Reading a Minibinder Against a TfoX C-Terminal Domain, Change by Change

The starting design is an 81-residue minibinder, a small helical protein sitting against a TfoX C-terminal domain-containing protein from Betaproteobacteria. Its first, third and fourth helices, with the loop between the last two, face the target.

Target sequence: MGQAESLSGSELATLSGIGPVTAAWLRQAGVADAVALRRAGSVNAYLRCLQAGHPENLNLLWALEGALTGKDWREVARIERERLLFALDDLKRHGTA
Starting binder sequence: LEKLYEELVEAAEKGASEEEINKKIEAFLKALAESDSPEDRKLAAQMRKELAEMKKEEAEEGIEFDPAFYIIMEYGIYASQ

Here is the predicted structure of the unmutated complex.
């Protein structure tokens, strides 16, 4: 109700680059709010979306990282691509053991 | 317009072919550009400009940007305001 929305500072859609559709994808993956997203981190949250049925799309990963760091998702793709892909590959190996 | 947007979102969620996605993108952008709302028409023009720049950047730097994802994000935010 209004209490949940008065806590909306933690609401996903308040994050830069996160619209209602992306927010719905995150919620479906068990990442219900901005606190949960920060706790999970971009790479883990992205992988949870894939596990929940979202097709692979690195643009989602860029957007999640951008939301957490305050960077535009296209800037993330330009600058952080290799670091994030390495972290994603690492998490996939550890998580699928 | 909203129906076309929802169809684009659904296609992206299902991992539809690039060709199917592109058809839905064009249908959406055409409808947005033909909207009775001047704000919608401005957004359509801006989106086409940004998509062209993204394609140029892909060719020059090899960085792939998903046009459907861009539209889904940008219009979703725009329409929710």
């Amino acid at each position: 109700m209004g209490q949940a929305e008065s806590l909306s500072g933690s609401e996903l859609a308040t994050l830069s680059g996160i619209g209602p559709v992306t927010a719905a994808w995150l919620r479906q993956a068990g990442v219900a709010d901005a606190v949960a997203l920060r706790r999970a981190g971009s790479v883990n949250a992205y992988l949870r979306c894939l596990q929940a049925g979202h097709p692979e799309n690195l643009n989602l990963l860029w957007a999640l990282e951008g939301a957490l760091t305050g960077k535009d998702w296209r800037e993330v793709a330009r600058i952080e691509r290799e670091r994030l892909l390495f972290a994603l590959d690492d998490l996939k190996r550890h998580g699928t053991a | 317009l909203e129906k076309l947007y929802e169809e684009l979102v659904e296609a992206a969620e299902k991992g539809a072919s690039e060709e199917e996605i592109n058809k839905k993108i064009e249908a959406f952008l055409k409808a947005l550009a033909e909207s009775d709302s001047p704000e919608d028409r401005k957004l359509a023009a801006q989106m086409r400009k940004e998509l062209a720049e993204m394609k140029k950047e892909e060719a020059e730097e090899g960085i792939e940007f998903d046009p459907a994802f861009y539209i889904i994000m940008e219009y979703g935010i725009y329409a929710s305001q």

On the binder's helix 1, Tyr5 and Val9 rest against the target's Val21, while Glu13 hydrogen-bonds to the target's Trp25. On helix 3, Glu50 and Glu57 form salt bridges with the target's Arg74 and Arg78. In the loop, Asp66 reaches the target's Asn57 and Asn59. On helix 4, Phe69 sits among the target's Trp25, Asn59, Leu60 and Ala63, with Tyr70, Met73 and Ile77 further along.

The structures are predicted, and each verdict on binding is also computed, from how a structure prediction model scored the interface; nothing here was measured in a lab. Each step tries a change on the best design so far, the incumbent, and a change is kept only if it ranks better.

Q: The first step is Tyr70→Ala, on helix 4. The tyrosine lies against the target's Trp73. What happens when its ring is removed?

A: The variant ranks level with the starting design in silico, so Tyr70 stays. Ala70 still touches Trp73. The small hydrophobic side chain probably preserves enough of that contact for the prediction to hold steady.

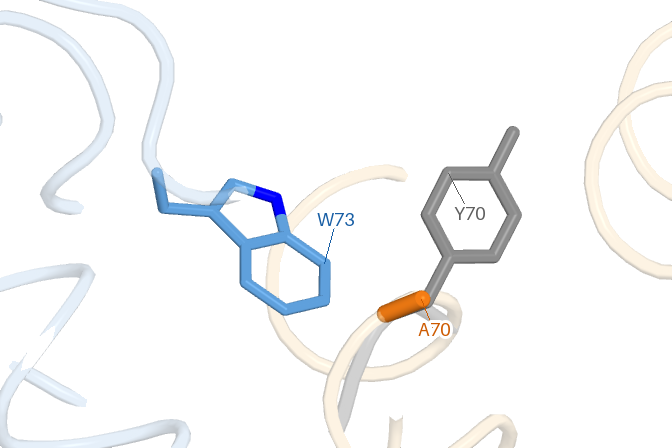
Close-up of Tyr70→Ala, with the old side chain in gray, the new one in orange and the target's Trp73 in blue. Only one of the repeated predictions is pictured each time, with dashes for its possible hydrogen bonds; the discussion ignores those that don't recur across predictions.

Q: Next comes Glu64→His, in the loop before helix 4. The glutamate only grazes the target's Asn59. Does its replacement matter?

A: This change is predicted to strengthen binding, and His64 is carried forward. The histidine itself still makes only marginal contact with Asn59. Nearby, the binder's Phe65 gains contact with the target's Arg78, which may contribute, but the contacts don't fully explain the gain.

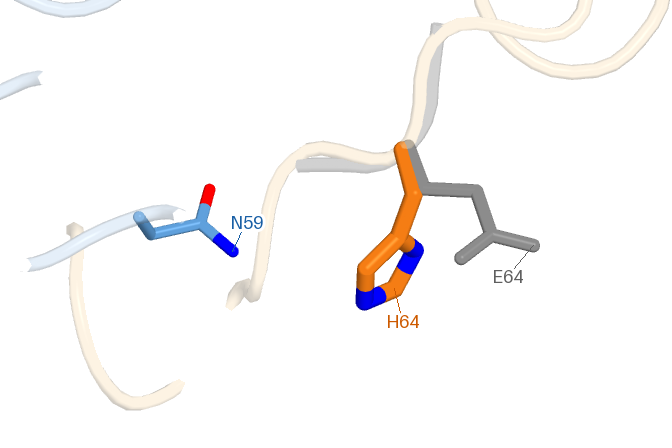
Close-up of Glu64→His beside the target's Asn59.

Q: With His64 in the incumbent, the next step is Glu50→Gly, on helix 3. The glutamate holds a salt bridge with the target's Arg74. What does glycine do there?

A: It underperforms the incumbent in silico, so Glu50 stays. Gly50 has no steady contact with the target. The likely reason is the lost charge pairing, since glycine has no side chain to offer the arginine.

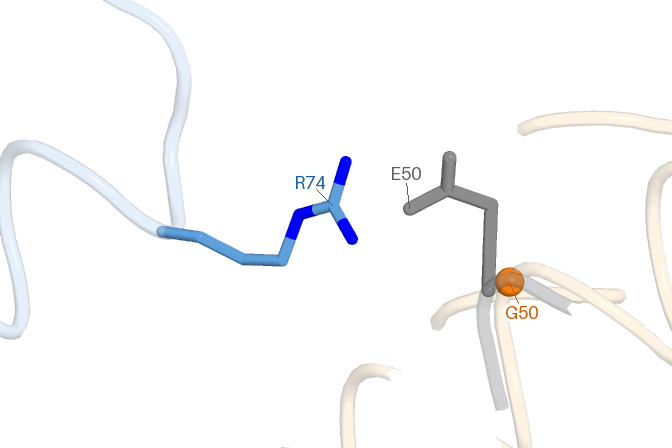
Close-up of Glu50→Gly near the target's Arg74.

Q: The loop is revisited with His64→Phe. The histidine sits at the edge of the target's Asn59. How does a larger, purely hydrophobic ring compare?

A: There is no clear predicted gain or loss, and His64 remains. Phe64 makes the same glancing contact with Asn59. With so little contact either way, the position probably has no strong preference between these two aromatic side chains.

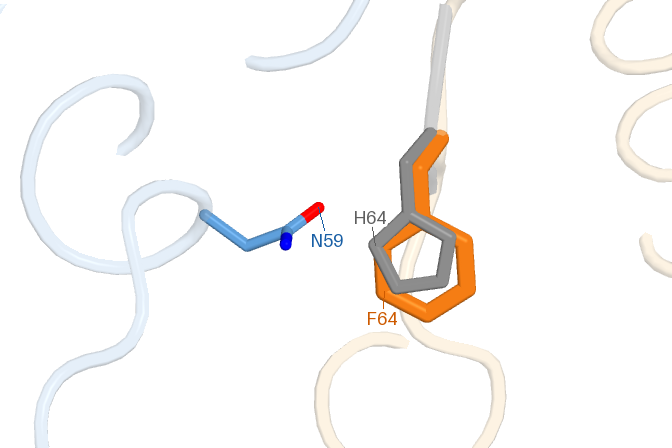
Close-up of His64→Phe beside the target's Asn59.

Q: On helix 4, the step is Glu74→Thr. The glutamate has no steady contact with the target. Can a change here be felt at the interface?

A: Hardly, according to the model: the variant ranks about even with the incumbent, which is kept. Thr74 doesn't touch the target either, although the binder's Phe65 loses its contact with the target's Ala77. The position probably lies too far from the target to matter much directly.

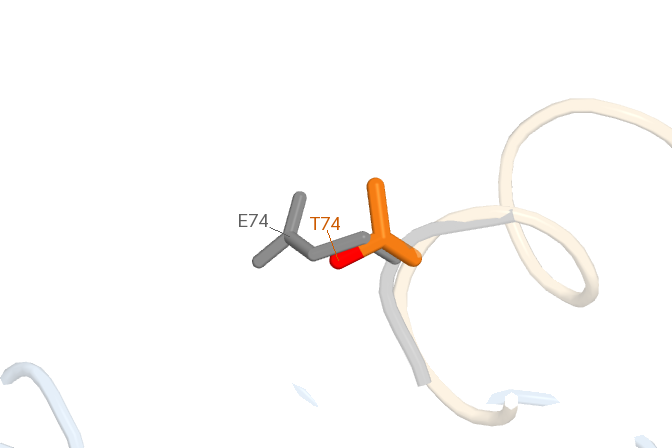
Close-up of Glu74→Thr, where no target residue is close enough to be drawn.

Q: Also on helix 4, Met73→Leu replaces a long, flexible side chain that touches the target's Gly17 and Trp73. What does a more compact hydrophobic one do?

A: It ranks better than the incumbent, so Leu73 joins His64 in the design carried forward. Leu73 lies against Gly17 and Ile18, and the binder's Phe69 picks up contact with Trp73. In exchange, Ile77 lets go of Gly17 and Ser80 of Pro20. Leucine's shape may suit this hydrophobic patch better, though contacts are both won and lost.

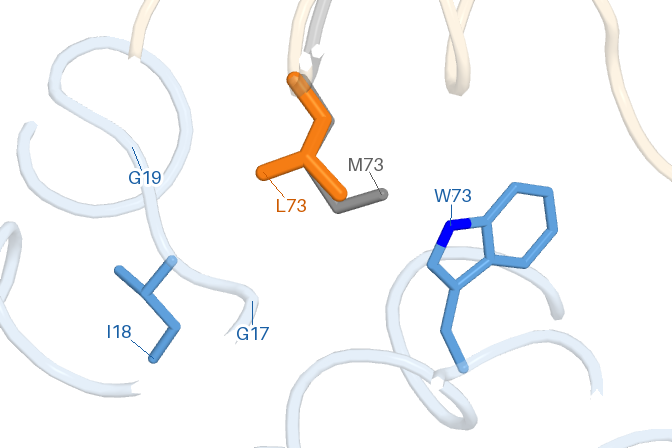
Close-up of Met73→Leu with the target's Gly17, Ile18, Gly19 and Trp73.

Q: Asp66→Thr comes next, in the loop. The aspartate hydrogen-bonds to the target's Asn57, and its backbone hydrogen-bonds to Asn59, which it also lies against. Is threonine, smaller in reach and uncharged, a fair substitute?

A: It brings a large predicted loss, and Asp66 stays. Both hydrogen bonds survive, but the closer contact with Asn59 goes, as does Phe65's contact with Arg78. The missing negative charge may be part of the reason; the surviving bonds show that they alone are not enough.

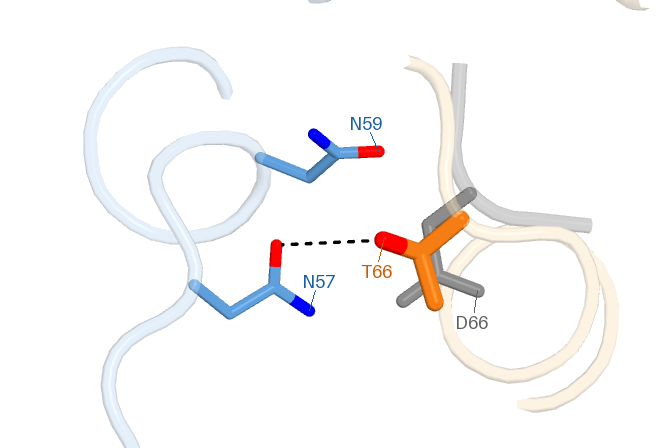
Close-up of Asp66→Thr with the target's Asn57 and Asn59.

Q: Phe69→Asp is tried on helix 4. In the incumbent, the phenylalanine touches the target's Trp25, Asn59, Leu60, Ala63 and Trp73. What if a small acid takes its place?

A: Binding is predicted to weaken drastically, and Phe69 stays. The model no longer places the binder on the target with any confidence, so there are no new contacts to interpret. A small charged group is likely a poor stand-in for a large aromatic one among such hydrophobic neighbours.

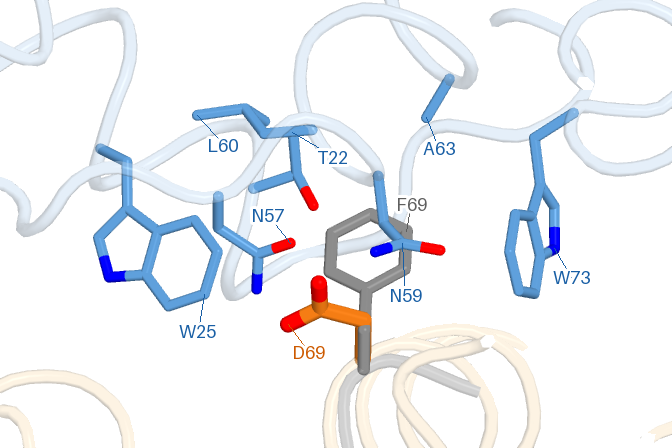
Close-up of Phe69→Asp, the variant laid onto the earlier design's pose, with the target's Thr22, Trp25, Asn57, Asn59, Leu60, Ala63 and Trp73.

Q: Back on helix 3, the step is Glu57→Ser. The glutamate lies along the target's Arg78 and forms a salt bridge with it. Is that charge needed?

A: Apparently not by itself: the variant and the incumbent come out about equal in silico, and Glu57 is retained. Ser57 only brushes Arg78, but the binder's Glu61 now contacts that arginine and forms a salt bridge with it. This neighbouring acid probably compensates for the lost charge.

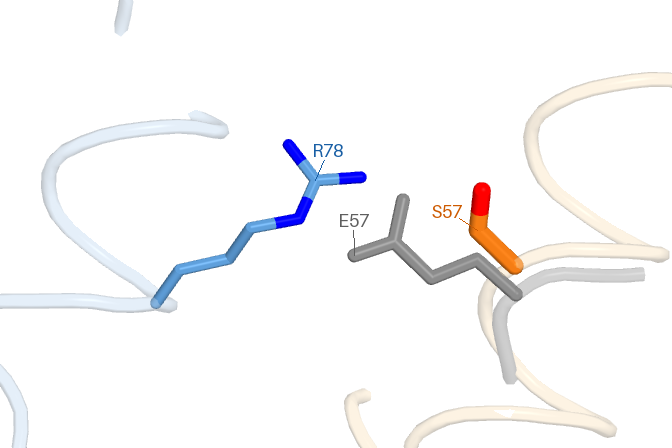
Close-up of Glu57→Ser near the target's Arg78.

Q: Ile77→Tyr alters the far end of helix 4, where the isoleucine rests against the target's Gly19. Is there room for a bulky aromatic ring?

A: The prediction falls far below the incumbent, so Ile77 stays. Tyr77 has only a slight contact with Pro20, and Leu73 is displaced from Gly17 and Ile18 towards Trp73. Tyrosine is probably too large for this spot, and its neighbour's contacts shift along with it.

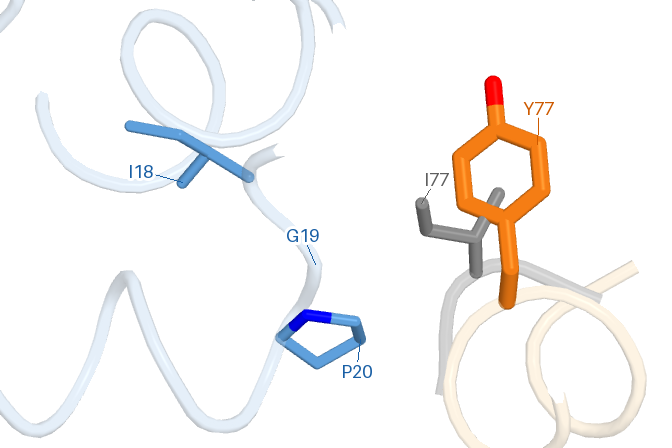
Close-up of Ile77→Tyr with the target's Ile18, Gly19 and Pro20.

Q: Helix 4 is tested again with Tyr70→Leu, this time in the incumbent carrying His64 and Leu73. The tyrosine still lies against the target's Trp73. Will leucine do?

A: Leucine ranks worse, and Tyr70 is kept. Leu70 still touches Trp73, as Ala70 does in the earlier test, so the listed contacts don't explain the drop. The two tests also start from different incumbents, which makes a direct comparison uncertain.

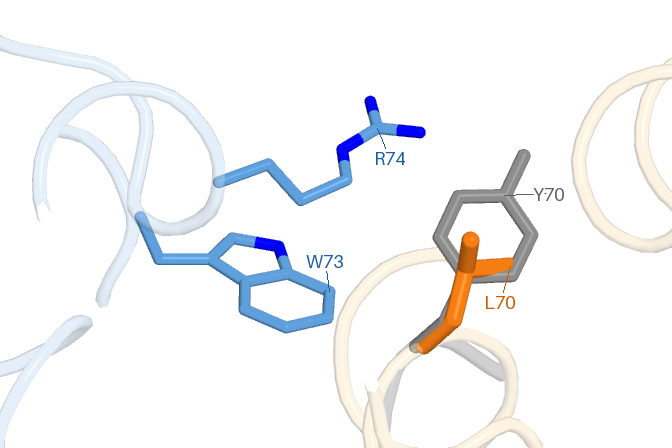
Close-up of Tyr70→Leu with the target's Trp73 and Arg74.

Q: Asp66→His returns to the loop residue that bonds to the target's Asn57 and, through its backbone, to Asn59. Can a polar ring replace the acid?

A: The model predicts a severe loss, and Asp66 remains. His66 lies against both asparagines and keeps the backbone bond to Asn59, but the hydrogen bond to Asn57 is gone. Contacts made by Phe65, Leu73 and Ile77 also shift. As with threonine, the acid's charge is missing, a plausible shared cause.

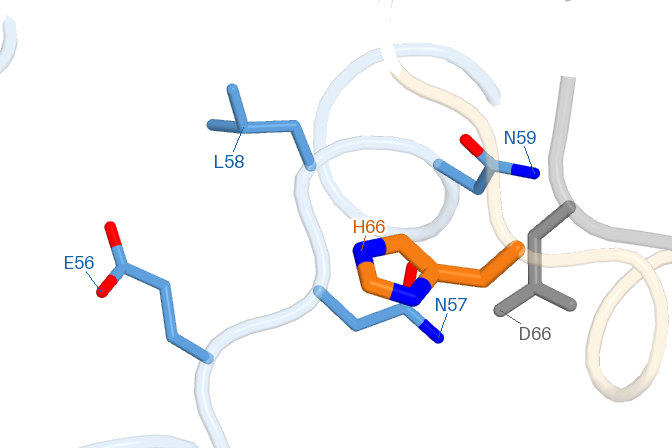
Close-up of Asp66→His with the target's Glu56, Asn57, Leu58 and Asn59.

Q: On helix 1, Glu13→Pro replaces a glutamate that hydrogen-bonds to the target's Trp25 and rests against it. How does proline fare?

A: It is far weaker by prediction, and Glu13 stays. Pro13 makes only faint contact with Trp25, His54 and Pro55, and the hydrogen bond is lost. Proline has no polar side chain with which to restore that bond, which likely contributes.

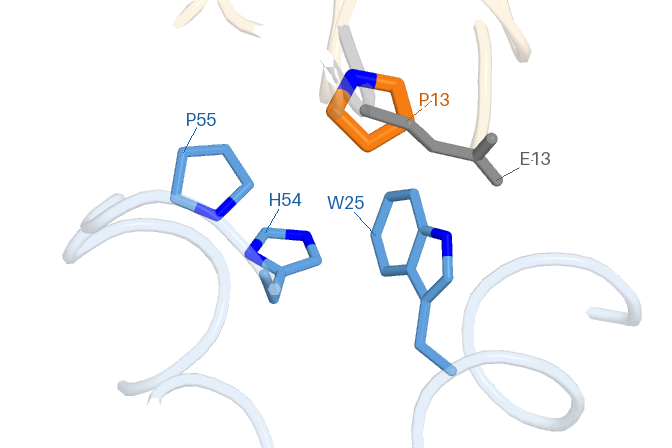
Close-up of Glu13→Pro with the target's Trp25, His54 and Pro55.

Q: Asp66→Gln offers the loop position a longer, uncharged side chain in place of the aspartate bonded to the target's Asn57 and Asn59. Is polarity without charge enough?

A: No, as far as the model can tell: this is another large predicted loss, and Asp66 stays. Gln66 keeps both hydrogen bonds but loses the closer contact with Asn59. The result fits the inference that a short, negatively charged side chain matters here.

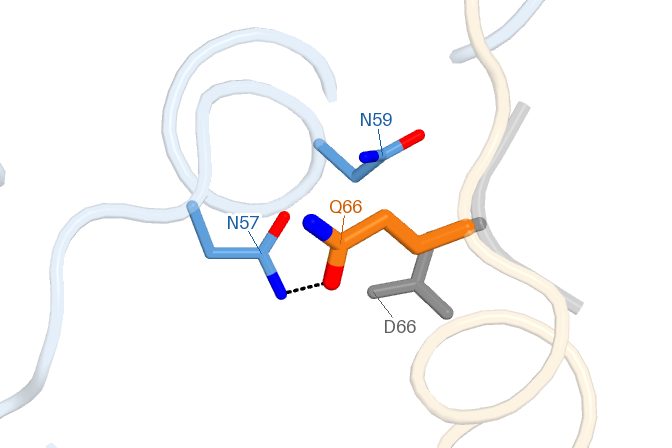
Close-up of Asp66→Gln with the target's Asn57 and Asn59.

Q: Glu57→Asp keeps the negative charge facing the target's Arg78 but shortens the side chain that carries it. Does the length count?

A: The ranking barely moves, and the incumbent keeps Glu57. Asp57 still forms the salt bridge with Arg78, and the binder's Glu61 adds another. With the charge preserved, the shorter side chain is probably tolerated.

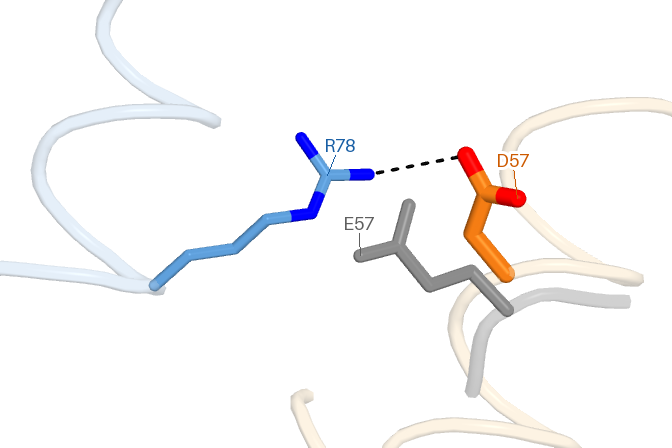
Close-up of Glu57→Asp near the target's Arg78.

Q: Leu73→Glu puts an acid on helix 4 where the incumbent's leucine touches the target's Gly17 and Ile18. Could new polar bonds make up for the lost hydrophobic contact?

A: They don't in this prediction: the variant underperforms, and Leu73 stays. Glu73 hydrogen-bonds to Gly19's backbone and to Thr22, while Ile77 regains Gly17. Placing a charge in a largely hydrophobic patch probably costs more than those bonds return.

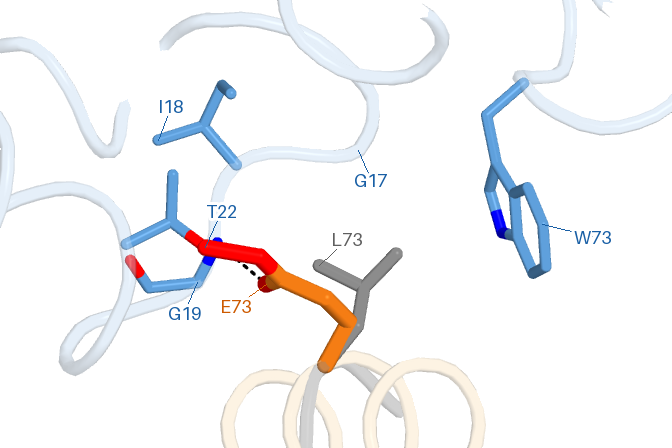
Close-up of Leu73→Glu with the target's Gly17, Ile18, Gly19, Thr22 and Trp73.

The best design overall therefore carries two changes from the start, Glu64→His and Met73→Leu, and is predicted to bind better than the starting design.

Final binder sequence: LEKLYEELVEAAEKGASEEEINKKIEAFLKALAESDSPEDRKLAAQMRKELAEMKKEEAEEGIHFDPAFYIILEYGIYASQ

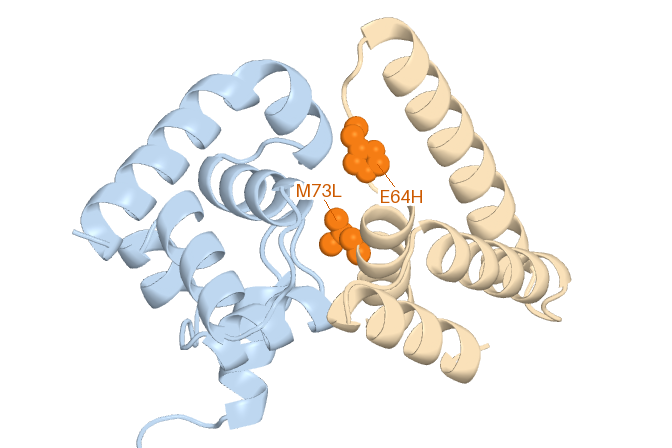
The whole final complex, with the target in pale blue, the binder in pale orange and the side chains that differ from the start shown as orange spheres.

What does this target want from a binder? The predictions favor a large aromatic side chain at position 69, among Trp25, Asn59, Leu60, Ala63 and Trp73; the one acid tried there fares very badly. They favor leucine at 73, against Gly17 and Ile18, over both methionine and glutamate. At 77, beside Gly19, isoleucine is preferred to bulky tyrosine.

Aspartate at 66 stands out: threonine, histidine and glutamine all bring large predicted losses, even when the hydrogen bonds persist. The predictions also favor glutamate at 50, facing Arg74, and at 13, beside Trp25, though each rests on a single drastic replacement, by glycine and by proline. Position 57 is more forgiving, perhaps because Glu61 can also reach Arg78.

At 64, histidine outranks glutamate and phenylalanine matches histidine, for reasons the contacts leave open. Position 70 tolerates alanine in one background and disfavors leucine in another, so tyrosine is the cautious choice. Above all, the predictions advise against placing charge in the hydrophobic patches, bulk beside Gly19, or anything but aspartate, among the residues tried, opposite Asn57 and Asn59.